Q: Which surface does this minibinder cover on its target, a cupin type-2 domain-containing protein from the Terrabacteria group?

The target is: MMSDERNEAEPIELGYIEDLGDMISVQEGSTVSRTVMQKAGGNVVLFSFDTGEELSEHTAAMPVFVQTLKGRLKVTGNGRTVELVPGGLAYFPTRIPHAIYAEEPSVMMLTMVTPARDNIGD

The starting binder is: GIEKLADGIFVYRKGEPSALEIVEKSEDEEFIYYIVRLAGVLYRVPVPKSSKQDEKILLFYLHAEGVRIPQ

The predicted pose of the binder on its target:
Amino acid sequence: MMSDERNEAEPIELGYIEDLGDMISVQEGSTVSRTVMQKAGGNVVLFSFDTGEELSEHTAAMPVFVQTLKGRLKVTGNGRTVELVPGGLAYFPTRIPHAIYAEEPSVMMLTMVTPARDNIGD
Amino acid sequence: GIEKLADGIFVYRKGEPSALEIVEKSEDEEFIYYIVRLAGVLYRVPVPKSSKQDEKILLFYLHAEGVRIPQ
């Protein structure tokens, strides 16, 4: 059951996407990004990268899971580099620097874990 | 630069002018907070100071933490 601190207007419903691969395409010489799901507890964002495109070193304010849906990504973080292909999963804790580089045309899925909002801030 | 293709869909193309305008920024101990305008819409985007401050990273944080601001 999801937390009840969510905005009053947000419905409680099944979130469903039948085929993520149809929601983004690789464009020549480009990086494309698309938010495909924003729910309490997390966001899902797709990135597509043409060969050689990258996200330079950065950190995240929330834990992030990274999956490659198509192609091959070189994922670097915490002094380690892995080849991330379909079927693999990478996890980045908050504040760990990481970088992404596309070795071929690739599609990346980011699942960003959003802490429960116990301070509605303002 | 960055171009908005549709709601929630953005493209970055190296060497092109950016449609993203930084209108204002502020900071605390951990974050730089950008107010950006993109396709006529304002967003507040927190970016950790520990991250590189480039345009594609700003796009990443727009998706991750960006909040649309009423005009």
């Amino acid at each position: 059951m999801m937390s009840d601190e969510r905005n009053e207007a947000e419905p409680i419903e099944l979130g469903y996407i039948e085929d993520l691969g149809d929601m983004i395409s690789v464009q020549e010489g480009s990086t494309v990004s698309r938010t495909v799901m924003q729910k309490a507890g997390g966001n899902v964002v797709l990135f597509s990268f043409d060969t050689g495109e990258e996200l330079s070193e950065h950190t995240a304010a929330m834990p992030v899971f990274v999956q490659t849906l198509k192609g091959r990504l070189k994922v670097t973080g915490n002094g380690r580099t892995v080849e991330l292909v379909p079927g693999g999963l990478a996890y980045f804790p908050t504040r760990i620097p990481h970088a992404i580089y596309a070795e071929e045309p690739s599609v990346m899925m980011l699942t960003m874990v959003t802490p429960a909002r116990d301070n509605i801030g303002d | 630069g960055i171009e908005k293709l549709a709601d929630g869909i953005f493209v970055y193309r190296k060497g092109e002018p950016s449609a993203l305008e930084i209108v204002e920024k502020s900071e605390d101990e951990e974050f730089i907070y950008y107010i950006v305008r993109l396709a006529g819409v304002l967003y507040r985007v927190p970016v950790p100071k520990s991250s590189k401050q480039d345009e594609k990273i700003l796009l990443f944080y727009l998706h991750a933490e960006g909040v649309r601001i009423p005009q």

A: It covers a set of beta strands and the adjoining loops. One binder strand pairs with target Thr31 to Thr35, while a helix lies across target Phe47, His58, Leu110 and Met112. All structures and binding outcomes here are computed estimates, not measurements.

Q: Would you expect Ser51Gln, in a binder loop, to help engage the target?

A: No, predicted engagement is about the same, so the start remains the working design. Serine hydrogen-bonds to target Thr59, whereas glutamine bonds to the backbone of target Glu57. Both rest against target His58, so this may be an even trade.

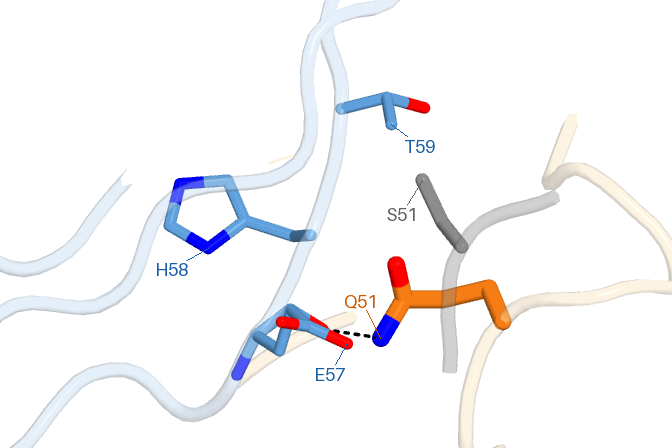
Ser51Gln, with the old side chain gray, the new one orange, and target Glu57, His58 and Thr59 blue. These views use one predicted model apiece and draw its polar contacts as dashes; the discussion ignores those that don't recur across predictions.

Q: How does His63Ser, in the helix, compare with the working design?

A: It far outperforms it in predicted affinity and becomes the working design. Histidine hydrogen-bonds to target Ser33 and Thr35 and also presses against Arg34 and Val45. Serine keeps the Ser33 bond and touches target Phe47, while binder Lys14 gains a backbone bond to target Gly29. Although several contacts disappear, a smaller residue probably lets the helix seat better.

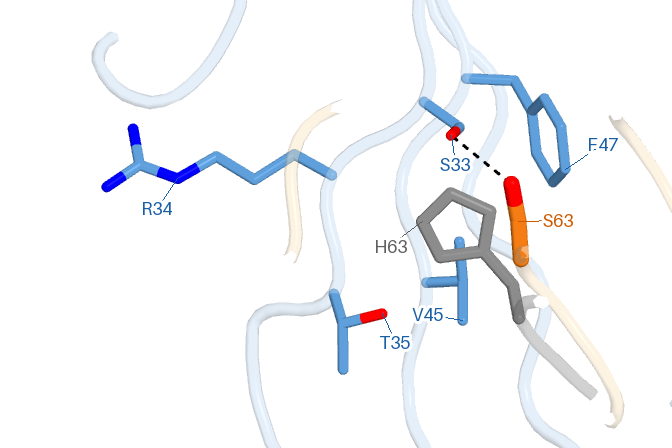
His63Ser beside target Ser33, Arg34, Thr35, Val45 and Phe47.

Q: True or false: Ile9Val in the pairing strand, together with Lys14Arg in the following loop, would favor binding.

A: True, as modelled, and both are carried forward. Valine lies against target Arg34, as isoleucine does. Arginine keeps lysine's backbone bond to target Gly29 and salt bridge to target Glu53, and adds packing against Gly29. Binder Arg13 also regains a hydrogen bond to target Gln27. Neither substitution can be credited alone.

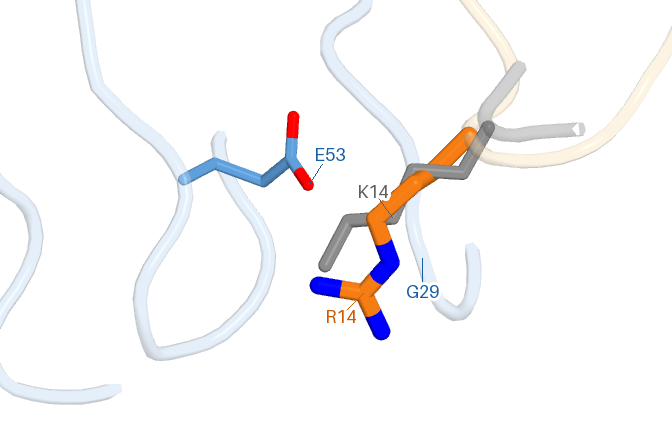
Lys14Arg beside target Gly29 and Glu53.

Q: Characterise the effect of Ser63Ala on binding.

A: Neutral in the prediction, so serine stays. Alanine gives up the hydrogen bond to target Ser33 and sits against target Phe47. This suggests that smallness matters more here than the hydroxyl.

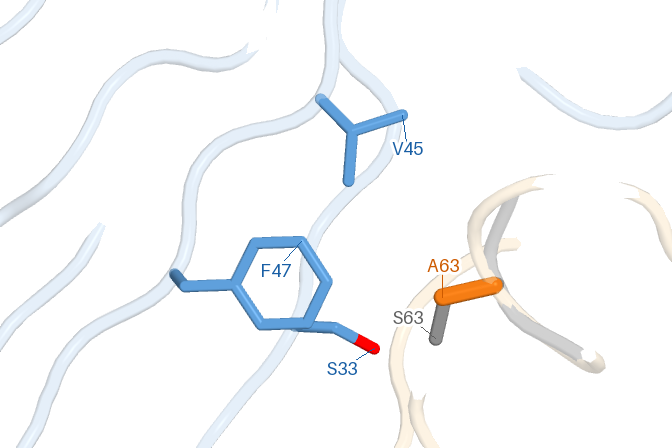
Ser63Ala beside target Ser33, Val45 and Phe47.

Q: Tell me plainly whether Phe10His, in the pairing strand, helps or harms.

A: It harms predicted binding and is dropped. The backbone bond to target Ser33 survives, while target Thr31 loses its contact with binder Leu59 and gains a hydrogen bond from binder Lys56. The more polar ring may support nearby packing less well.

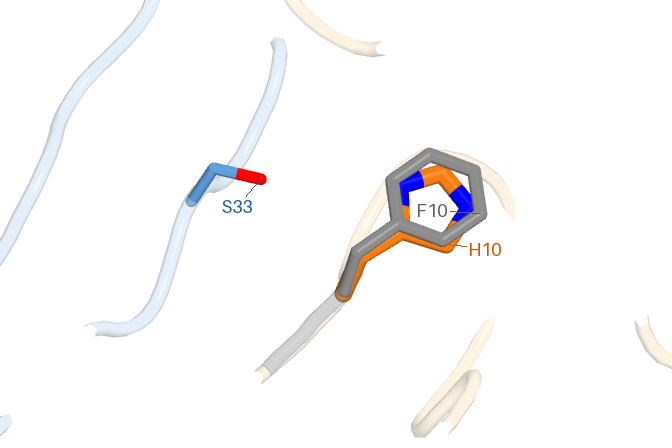
Phe10His beside target Ser33.

Q: Would you expect the neighbouring Val11Gly to help?

A: No, it is expected to hinder engagement, so valine stays. Valine rests on target Val32, whereas glycine only grazes Val32 and Thr31. Binder Leu5 picks up contact with Val32, but that apparently cannot offset a missing side chain and a more flexible strand.

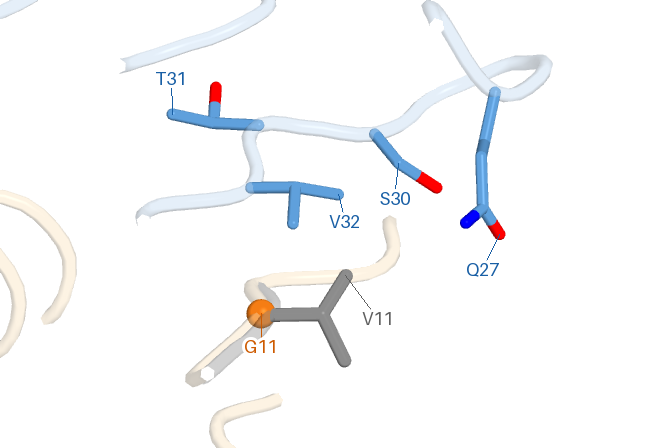
Val11Gly beside target Gln27, Ser30, Thr31 and Val32.

Q: How does the Ser63Lys variant compare in affinity?

A: It is predicted to fall far short of the working design. Lysine lies against target Ser33 and hydrogen-bonds to Thr35 instead, while binder Ala64 loses contact with target Met112. As with histidine, a large side chain seems to crowd this spot.

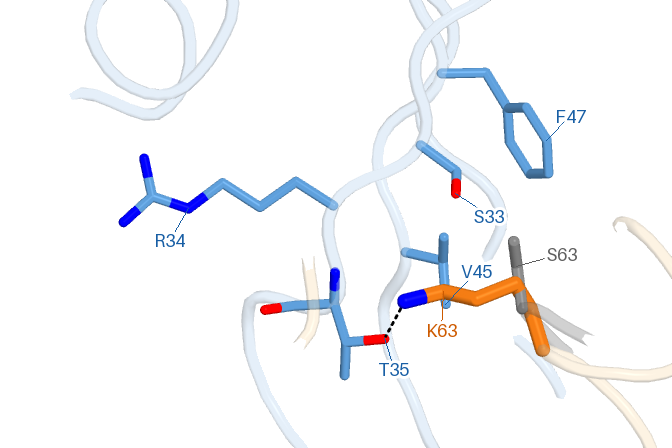
Ser63Lys beside target Ser33, Arg34, Thr35, Val45 and Phe47.

Q: True or false: Val9Glu with Phe10Val would favor binding.

A: False; the pair disfavors modelled binding, and neither is kept. Glutamate touches target Val32 as well as Arg34, and Val10 retains the backbone bond to target Ser33. However, binder Gly8 loses its backbone bond to target Thr35, and binder Leu59 leaves target Thr31. The strand pairing may be fraying, through either substitution or both.

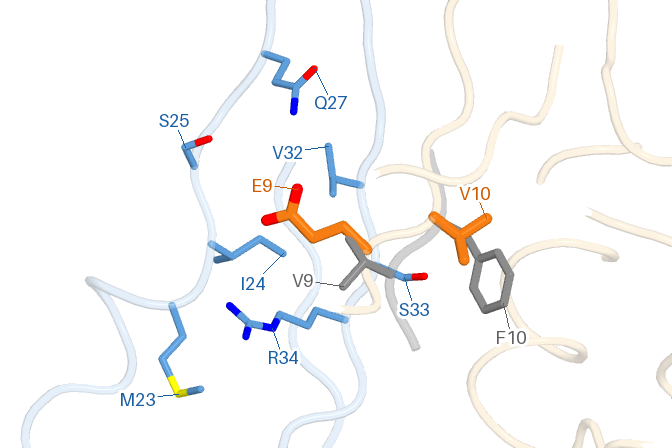
Val9Glu and Phe10Val near target residues including Val32, Ser33 and Arg34.

Q: Characterise the effect of Gly8Ser, in the loop just before that strand.

A: Neutral: computed binding is essentially unaltered, and glycine stays. Both residues make the same backbone bond to target Thr35, which needs no side chain.

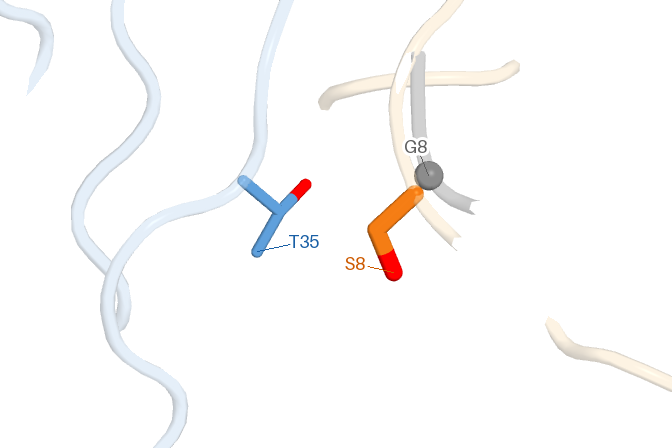
Gly8Ser beside target Thr35.

Q: Does Glu30Ile, in another binder loop, help or harm?

A: Neither, really, by the prediction, so it is not kept. Neither residue holds a lasting contact with the target, which probably explains why losing the charge matters little.

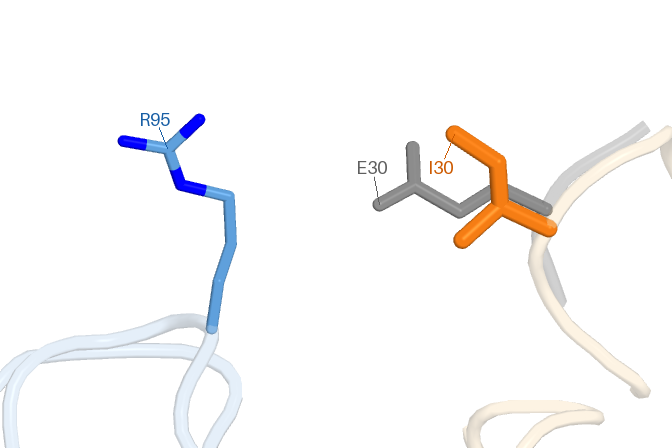
Glu30Ile shown with target Arg95.

Q: Would you expect Val9Asp to help engage the target?

A: No, it should hinder engagement according to the prediction, and valine stays. Aspartate keeps the contact with target Arg34 and even adds a salt bridge, so the contacts do not explain the decline. Aspartate's poor fit to beta strands is one possible cause.

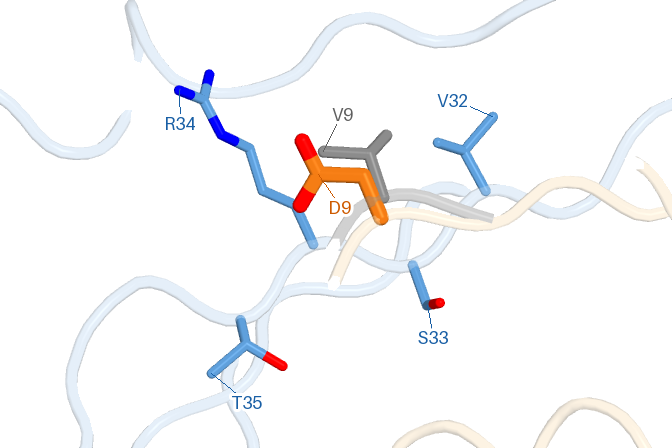
Val9Asp beside target Val32, Ser33, Arg34 and Thr35.

Q: How does Glu65Val, in the helix, compare with the working design?

A: It matches it closely in predicted affinity and is not adopted. Glutamate only brushes target Ala61 and Met62. Valine settles against Met62, but binder Leu59 loses contact with target Thr31, and the changes may cancel.

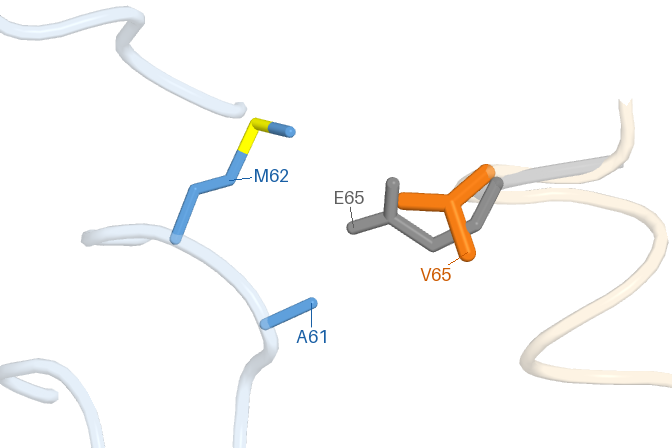
Glu65Val beside target Ala61 and Met62.

Q: True or false: Tyr12Ile, in the pairing strand, would favor binding.

A: False; it disfavors predicted binding, so tyrosine stays. The backbone bond to target Thr31 persists, but binder Lys52 loses its backbone bond to target Glu57. The aromatic ring may help position the binder, though the local contacts do not show how.

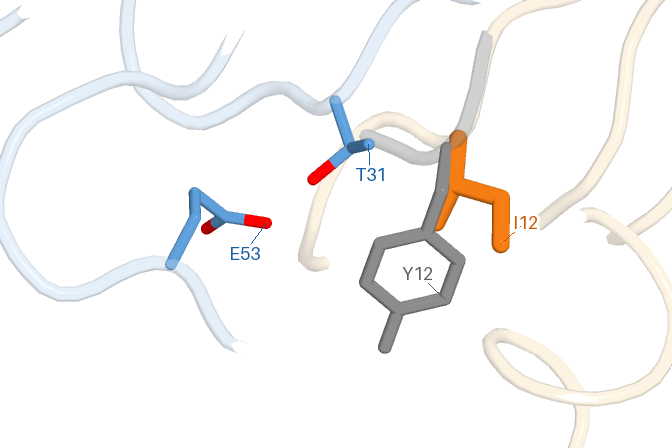
Tyr12Ile beside target Thr31 and Glu53.

Q: Characterise the effect of Gly8Asn.

A: Neutral for modelled binding, so glycine again stays. Asparagine retains the backbone pairing with target Thr35 and adds a side-chain hydrogen bond to that backbone. Such a bond may gain little over one made with water.

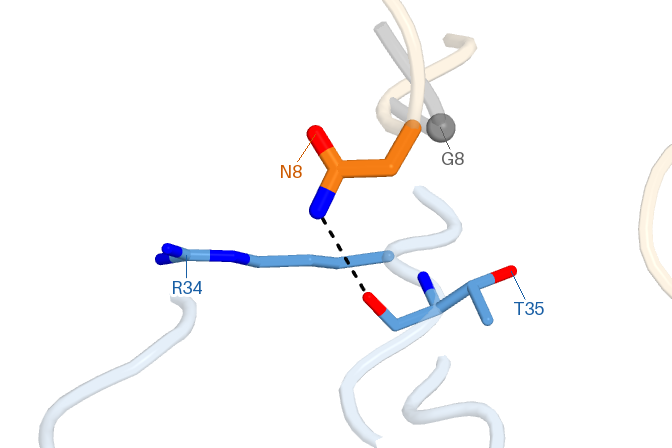
Gly8Asn beside target Arg34 and Thr35.

Q: Tell me plainly whether the loop substitution Lys52His helps or harms.

A: Neither, as computed, and lysine stays. Both lie against target Ser56 and Glu57 and bond to Glu57 backbone to backbone, so lysine's charge appears dispensable here.

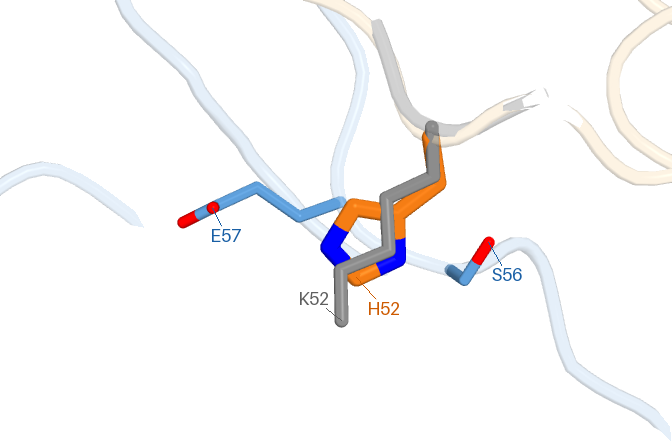
Lys52His beside target Ser56 and Glu57.

Q: Would you expect Leu59Phe, in the helix, to help?

A: Yes, it is predicted to help, and it joins the working design. Leucine touches only target Thr31, while phenylalanine also reaches Val32, Ser33 and Phe47. Binder Lys56 gains a hydrogen bond to target Thr31 too. The broad, flat ring probably covers the face of these strands more fully.

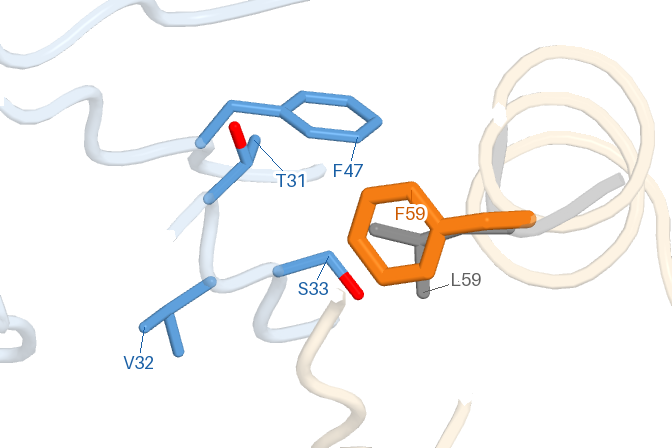
Leu59Phe beside target Thr31, Val32, Ser33 and Phe47.

Q: Which variant ranks best overall?

A: The one carrying Ile9Val, Lys14Arg, Leu59Phe and His63Ser. Its predicted binding is far better than that of the start, and its interface is modelled with confidence.

Its sequence is: GIEKLADGVFVYRRGEPSALEIVEKSEDEEFIYYIVRLAGVLYRVPVPKSSKQDEKILFFYLSAEGVRIPQ

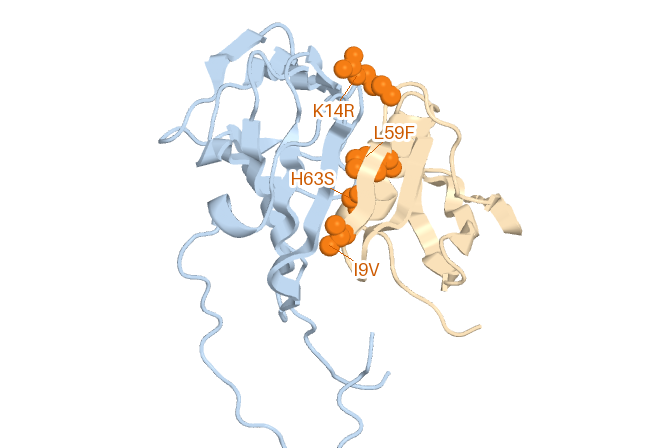
The whole final complex, with the target pale blue, the binder pale orange, and side chains that differ from the start as orange spheres.

Q: What does this target want from a binder?

A: The predictions favor a strand paired with target Thr31, Ser33 and Thr35, with valines at binder positions 9 and 11 against target Arg34 and Val32, and aromatic Phe10 and Tyr12 alternating with them. Binder Arg14 and Lys56 supply positive charge beside target Glu53. On the helix, they favor phenylalanine at 59, joining binder Phe60 against target Phe47, and a small serine or alanine at 63.

They disfavor histidine or lysine at 63 most strongly, and also glycine at 11, aspartate at 9, histidine at 10 and isoleucine at 12. Binder positions 8, 30, 51, 52 and 65 tolerate the substitutions tried. Overall, the predictions seem to reward side chains sized to fit this surface more than extra polar bonds.